# Mutations in a minibinder against a Bacillales cytoplasmic protein

The target is a cytoplasmic protein from Bacillales, or possibly one domain of it.

Target sequence: MFFSKKQKLRREYDEKLVGLIKGAKQDLDDIQHLEGIADDFELSTIAQKKIAESKYFYLFKEARIRKVLIK

Starting binder sequence: MSKRRRRRKRRRLKKLKKQLDSLNKFAKKDSKERAEMMKFGPSEEMRKLFFKNDNLIKKVSRELKRQIKEVEKE

Backbone model:
């Protein structure tokens, strides 16, 4: 039991990490659709795009180091 | 102020307030995600990422509030 707690927490972290990466990817896809039809650059959209890009890049890098399957 | 000008002001305010509301919802989600990940002892790179993003959210929120005040003043 003591040893399995560490492994369960690691799995939970990896699962959360994958969820964040997929969420960031979805945010980027949604923003891409909005940019195709928007006339103005909204500060809110620009910020959310930058955040989603940063999450996707850096969290994906961490997942690769941890050998977590993301597909 | 003309009817057309009042309508433009109202639309401008509505757009800005909608942006602020969208950002607040995004910020709430981001804060929850950050809190959950911090429980697991995230990497230094991930900690920096979350704090950088939080700072950007705060900066944009402040600017949107400033713009709303300017339009209301007109």
């Amino acid at each position: 039991m003591f040893f399995s707690k560490k492994q369960k927490l690691r799995r939970e972290y990896d699962e959360k990490l994958v969820g964040l990466i997929k969420g960031a990817k979805q945010d980027l896809d949604d923003i891409q659709h909005l940019e195709g039809i928007a006339d103005d650059f909204e500060l809110s959209t620009i910020a959310q795009k930058k955040i989603a890009e940063s999450k996707y890049f850096y969290l994906f890098k961490e997942a690769r180091i941890r050998k977590v399957l993301i597909k | 102020m003309s009817k057309r000008r009042r309508r433009r002001k109202r639309r401008r305010l509505k757009k800005l307030k909608k942006q602020l509301d969208s950002l607040n919802k995004f910020a709430k989600k981001d804060s929850k995600e950050r809190a959950e990940m911090m429980k697991f002892g995230p990497s230094e790179e991930m900690r920096k990422l979350f704090f950088k993003n939080d700072n950007l959210i705060k900066k944009v929120s402040r600017e949107l509030k400033r713009q709303i005040k300017e339009v209301e003043k007109e």

All structures and changes in binding described here are computed, and none has been measured.

## F40L and L49M

From what the model says, F40L with L49M likely enhances binding. In the binder's first helix, L40 keeps the phenylalanine's contacts with target E12 and Y13 and also reaches K16. In the second helix, M49 stays against target K55, Y58 and L59 but leaves S54. These flexible nonpolar side chains may fit the surface better, though their contributions cannot be separated. Both are carried forward into the baseline, the best design so far.

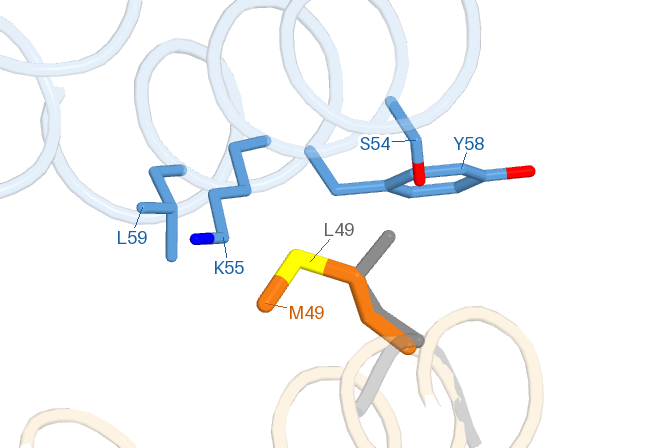
L49M beside target S54, K55, Y58 and L59, with the old side chain in gray, the new one in orange and target residues in blue. Dashes in these pictures mark polar contacts in a single prediction; a bond that most other predictions lack is treated as absent in the text.

## M37Q and L40A

Judged against the baseline, this variant's predicted hold on the target is far looser. Binder M37 lies against target Y13, K16 and L20, whereas the polar Q37 only grazes Y13, L20 and L59. The small A40 retains Y13 but loses E12 and K16. Stripping nonpolar bulk from this patch probably explains the drop, and the baseline stands.

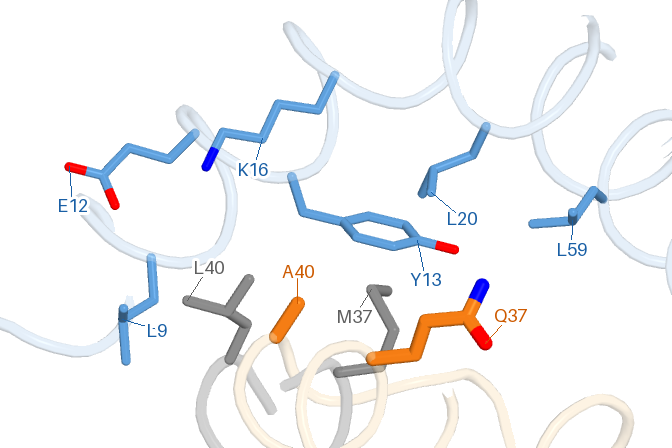
M37Q and L40A near target E12, Y13, K16, L20 and L59.

## E36D and Q67V

If we introduce E36D and Q67V, we can expect looser binding. The shorter D36 makes fuller contact with target K16 than the glutamate does, while V67 gives up a marginal contact with target L43. These small changes do not explain the result, and neither mutation is kept.

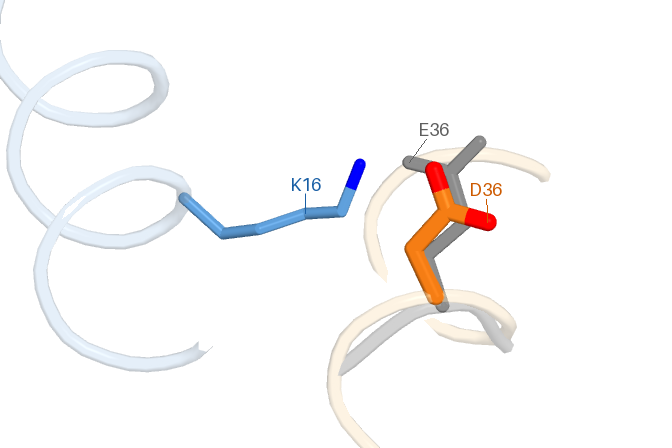
E36D next to target K16.

## M37N and M46L

M37N with M46L is a predicted loss for binding. The short, polar N37 abandons target Y13 and K16 and only brushes L20 and L59. At the start of the binder's second helix, L46 keeps target L59 and trades Y13 for Y58 and E62. New backbone hydrogen bonds to target R66 apparently cannot offset the thinner packing, so the pair is dropped.

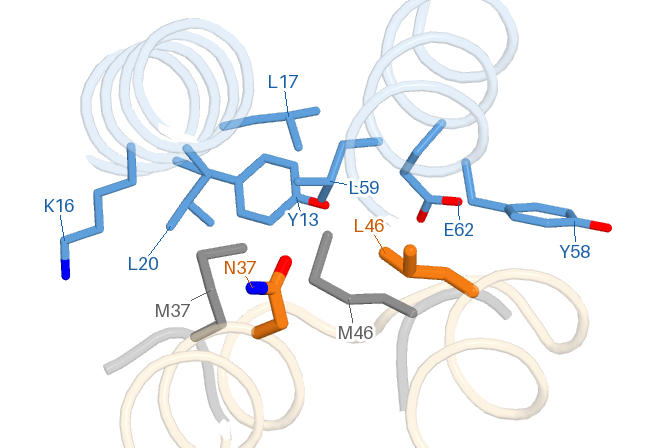
M37N and M46L among target Y13, K16, L20, Y58, L59 and E62.

## A27G, K29R and M46I

The model output for A27G, K29R and M46I is improved binding. Binder position 27 has no lasting target contact before or after. R29 preserves the lysine's salt bridge to target D27, although it lies near the positive K55. I46 exchanges target Y13 for Y58 and E62 while holding L59, and binder M37 gains target L17. Better nonpolar packing is plausible, but leucine reaches the same partners from position 46, so contacts alone cannot credit isoleucine. All three mutations enter the baseline.

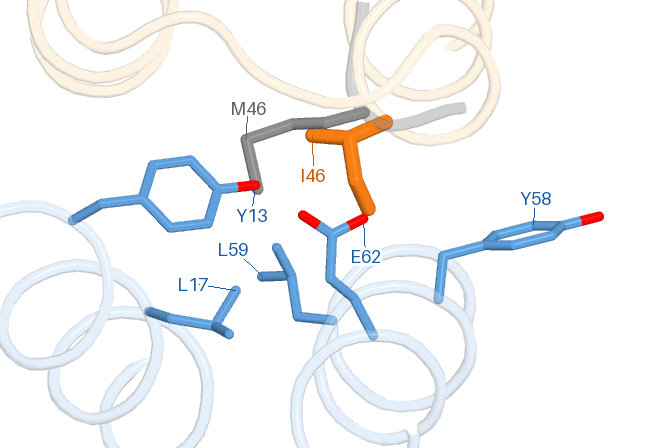
M46I with target Y13, L17, Y58, L59 and E62.

## F26Y, E33L and F50G

F26Y, E33L and F50G give a predicted worse binder. Y26 keeps target Q48 and I51, adds I31, and hydrogen-bonds to D27, K55 and the A52 backbone. However, L33 loses the glutamate's salt bridge to target K55 and its contact with L20, and G50 removes a ring that skims both. Binder M37 also slips from target Y13, K16 and L17 toward Y58 and L59. These losses seem to outweigh the new bonds, and the baseline is retained.

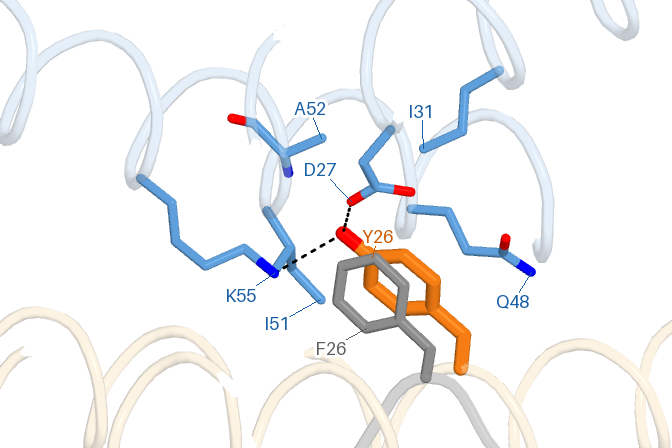
F26Y among target D27, I31, Q48, I51, A52 and K55.

## L56A, E63D and L64G

From what the model says, L56A, E63D and L64G together likely diminish binding. In the binder's second helix, L56 covers target A47, K50 and I51, but alanine hardly reaches I51. D63 and G64 both lose touch with target L43, and binder Q19 loses its hydrogen bonds to the backbone of target L43 and S44. Exposing this largely nonpolar surface is a probable cost, and the variant is discarded.

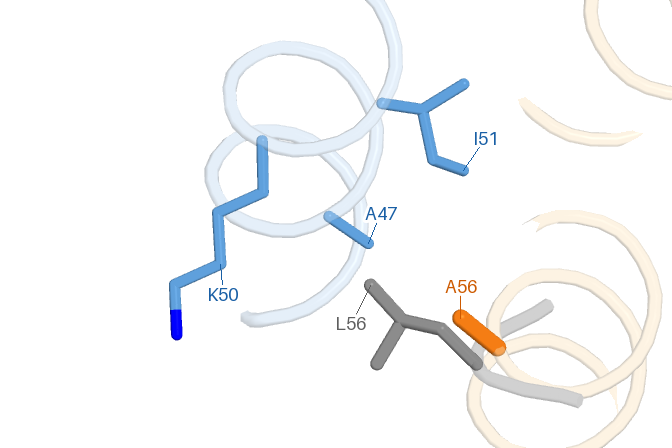
L56A opposite target A47, K50 and I51.

## F26W, I46L and M49Q

Judged against the baseline, the modelled hold of this variant is looser. The larger W26 adds target D27 and I31 to Q48 and I51, and L46 has the same partners as isoleucine. Q49 hydrogen-bonds to target S54 but gives up the methionine's contacts with K55 and L59. A polar amide may suit this patch poorly, although its effect is not isolated. The baseline is unchanged.

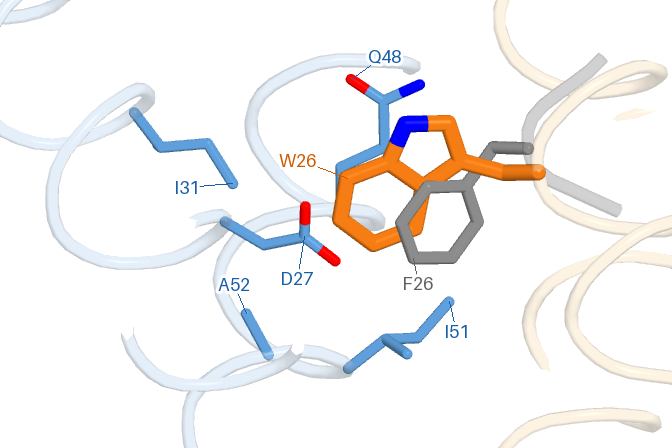
F26W beside target D27, I31, Q48 and I51.

## Q19E, E36Q and L40E

If we introduce Q19E, E36Q and L40E, the predicted result is looser binding. E19 brings negative charge close to target E42 and loses the glutamine's hydrogen bond to the S44 backbone. E40 likewise puts an acid near target E12, and the neutral Q36 cannot keep the salt bridge that E36 makes with target K16 in the baseline. Each mutation looks electrostatically unfavorable, and none is retained.

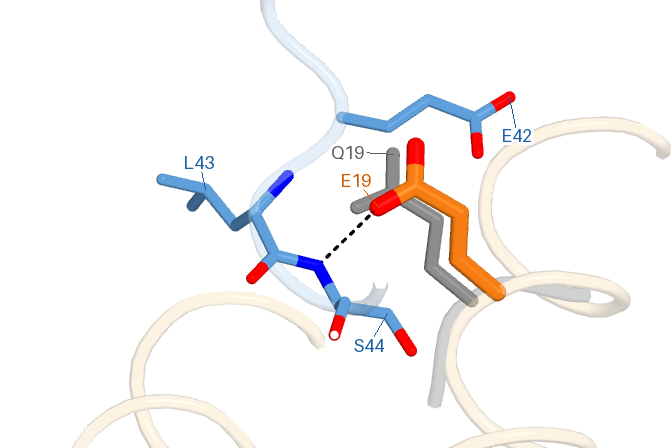
Q19E at target E42, L43 and S44.

## I46K and I57F

I46K with I57F is a computed loss for binding. K46 keeps target Y58 but loses L59 and E62, suggesting that a charged chain is a poor substitute on this partly nonpolar site. F57, despite its size, makes only glancing contact with target I51, where isoleucine sits snugly. The salt bridge from binder R29 to target D27 also disappears. The baseline stays.

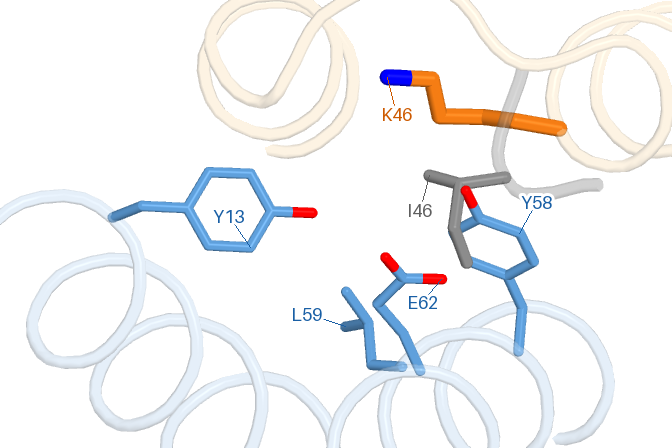
I46K near target Y58, L59 and E62.

## K39A, L56Y and K59D

The model output for K39A, L56Y and K59D is essentially unaltered binding. Binder positions 39 and 59 make no persistent target contact in either form. Y56 covers target A47, K50 and I51 just as leucine does, so this site appears to accept a ring. With no clear gain, the mutations are not adopted.

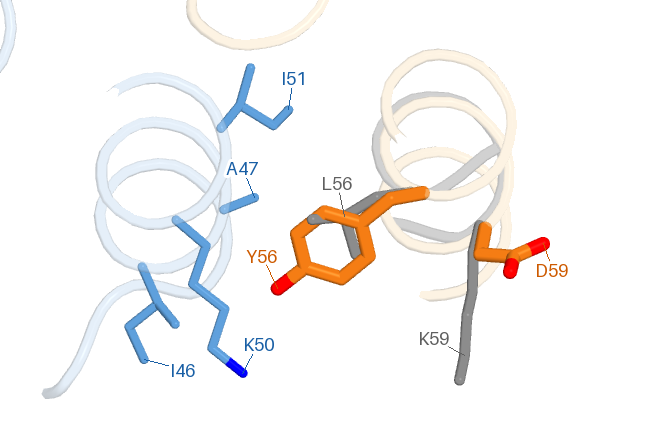
L56Y and K59D, with target A47, K50 and I51.

## E33K and I46V

E33K and I46V yield a binder predicted to be worse. K33 still touches target L20, but reversing the charge removes the salt bridge to K55. The smaller V46 keeps only target E62, losing Y58 and L59, and binder R29 no longer pairs with target D27. Lost charge pairing and lost packing may both contribute, and the baseline holds.

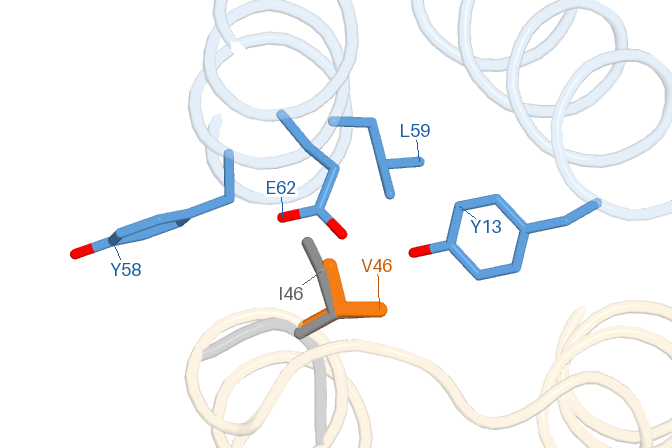
I46V facing target Y58, L59 and E62.

## I46K, F50Y and V60L

From what the model says, I46K, F50Y and V60L likely diminish binding sharply. K46 forms a salt bridge with target E62 and a hydrogen bond with Y13, yet it loses L59, as does binder M49. Y50 settles against target K55, while L60 keeps A47 but loses the valine's contact with L43. The new polar bonds apparently do not repay the lost leucine contacts, and the variant is set aside.

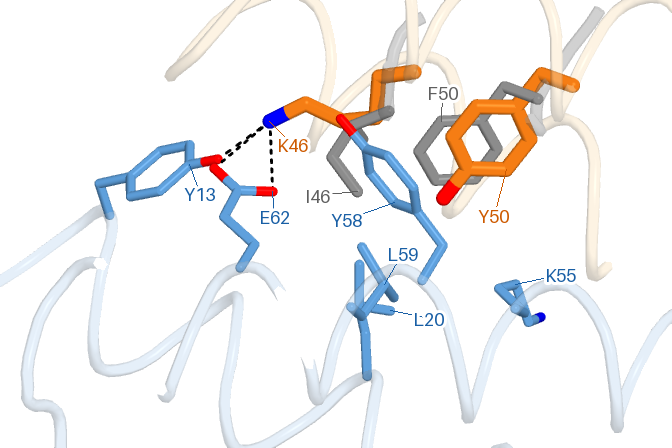
I46K and F50Y among target Y13, K55, Y58, L59 and E62.

## S22R, F50L and E63D

Judged against the baseline, this variant's expected grip is looser. In the binder's first helix, R22 replaces the serine's hydrogen bond to target Q48 with a salt bridge to E42. Nearby, binder Q19 loses target S44 and binder V60 loses target A47, so the long arginine may disturb the local fit. L50 drops faint contacts with target L20 and K55, and D63 remains at the edge of L43. Nothing is carried forward.

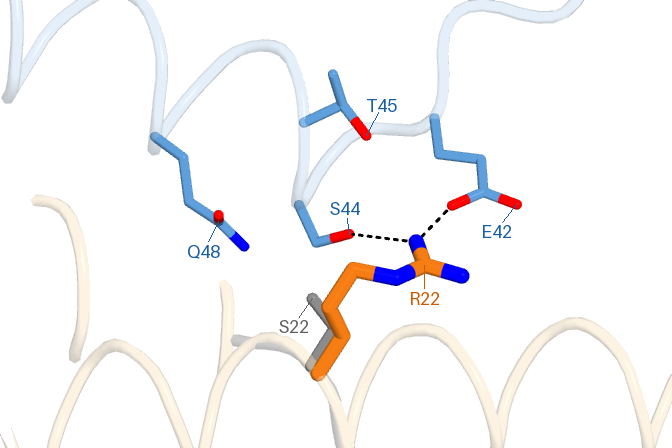
S22R near target E42, S44 and Q48.

## L40F and G41S

If we introduce L40F and G41S, predicted binding stays about steady. Restoring F40 keeps target E12 and Y13 but loses K16, while S41, in the binder's loop, gives up a slight contact with Y13. The result hints that the earlier gain owes more to L49M than to F40L, although the other sequence differences leave this uncertain. The baseline keeps L40 and G41.

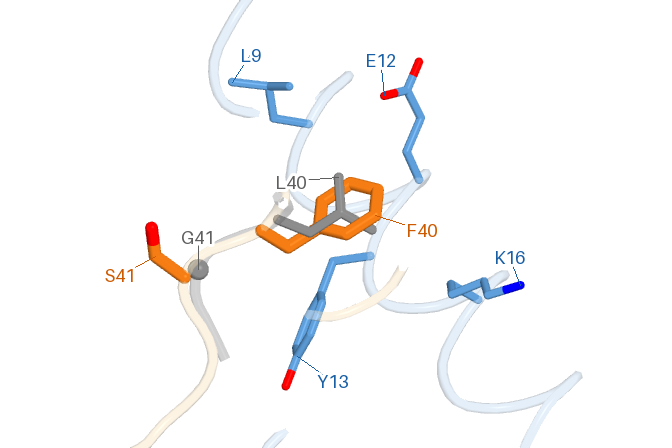
L40F and G41S beside target E12, Y13 and K16.

## F26Y, E45D and Q67W

F26Y, E45D and Q67W are together roughly binding-neutral in the prediction. Here Y26 simply matches the phenylalanine's contacts with target Q48 and I51, without the hydrogen bonds seen earlier. D45 leaves target Y58 but preserves the salt bridge to K61, and W67 loses only a marginal contact with L43. The main interactions survive, which fits the outcome, and the baseline is kept.

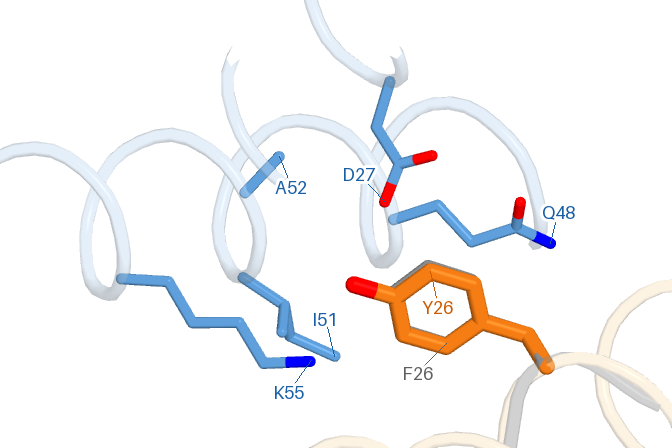
F26Y against target Q48 and I51.

## L40H, V60H and Q67Y

The model output for L40H, V60H and Q67Y is impaired binding. H40 keeps target E12 and Y13 but not K16, the same pattern as the tolerated phenylalanine. H60 loses target L43, which Y67 now contacts, and binder L56 loses target I51. A bulky polar ring at position 60 may disrupt the second helix's packing, though this is not isolated. The variant is not adopted.

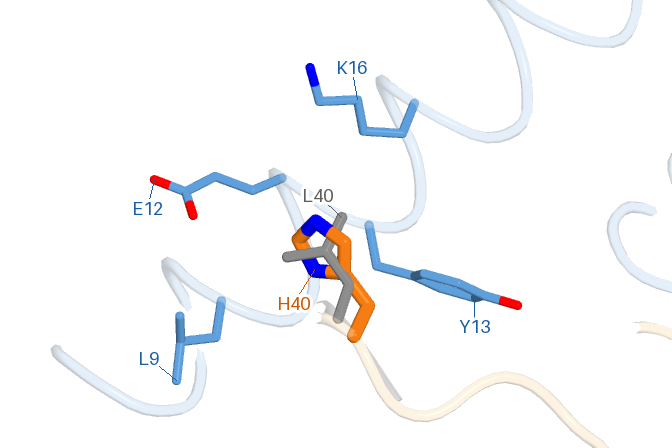
L40H next to target E12, Y13 and K16.

## L40K and E63Q

L40K and E63Q bring little change in predicted binding. K40 loses target E12 but stays against Y13 and K16, presumably using its long hydrocarbon stem much as leucine uses its side chain. Q63 makes fuller contact with target L43 than the glutamate does. The baseline remains in place.

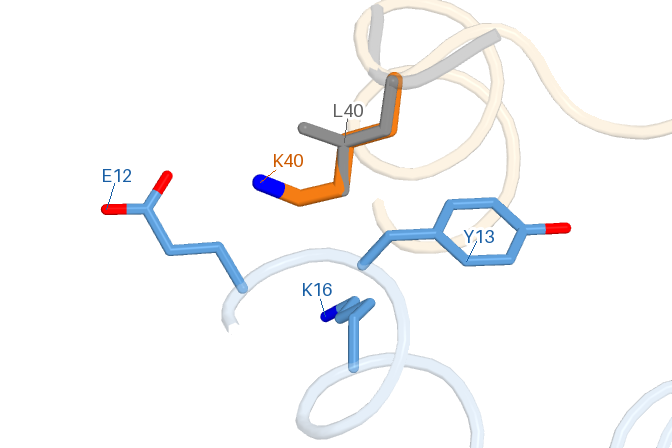
L40K with target E12, Y13 and K16.

## Q19L, I46K and L64F

From what the model says, Q19L, I46K and L64F likely diminish binding severely. L19 lacks the amide that hydrogen-bonds to the backbone of target L43 and S44, and it disengages from the target. K46 loses target L59 and E62, and F64 moves from L43 to S44. The whole binder shifts, breaking the links from its S22 to target Q48 and its E36 to target K16. Weakening both ends of the interface may be the cause, and the baseline stands.

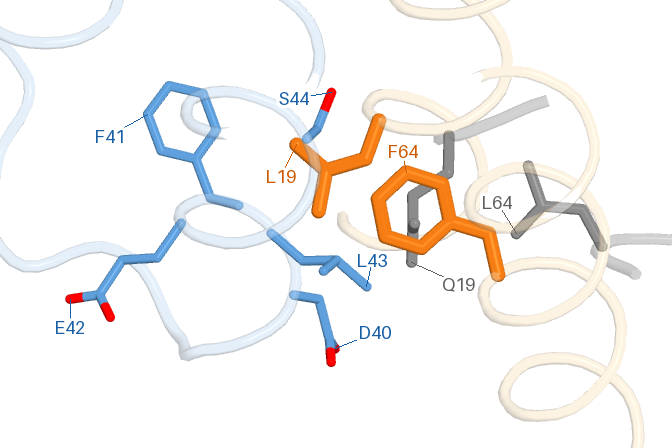
Q19L and L64F near target E42, L43 and S44.

## The best design

The best design carries A27G, K29R, F40L, M46I and L49M. Its modelled interface is confident, and it is predicted to bind far better than the starting binder.

Final binder sequence: MSKRRRRRKRRRLKKLKKQLDSLNKFGKRDSKERAEMMKLGPSEEIRKMFFKNDNLIKKVSRELKRQIKEVEKE

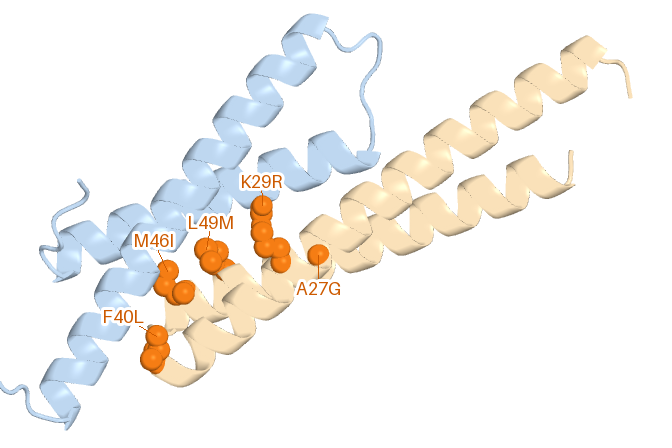
The final complex, with the target in pale blue, the binder in pale orange and side chains that differ from the start as orange spheres.

## What the target wants from a binder

Every variant combines mutations, so preferences at single positions are inferences. The predictions favor nonpolar cover of the patch around target Y13, L17, L20, Y58 and L59, supplied by binder M37, L40, I46 and M49. Position 40 appears to tolerate phenylalanine or lysine as well. Further along, they favor binder F26, L56 and I57 around target I51, with tyrosine acceptable at 26 and 56, and binder V60 and L64 against target L43.

The favored polar contacts are hydrogen bonds from binder Q19 to the backbone of target L43 and S44, and from binder S22 to target Q48. The best design also pairs binder R29 with target D27, and sets acids opposite the target's lysines: D30 and E33 at K55, E36 at K16 and E45 at K61.

The predictions disfavor variants with polar amides at binder positions 37 or 49, lysine or valine at 46, larger residues at 60, or very small ones at 40, 56 and 64. They also argue against removing the acid at 33, replacing Q19, or placing acids beside target E12 and E42. Across these variants, new hydrogen bonds and salt bridges do not appear to make up for lost nonpolar packing.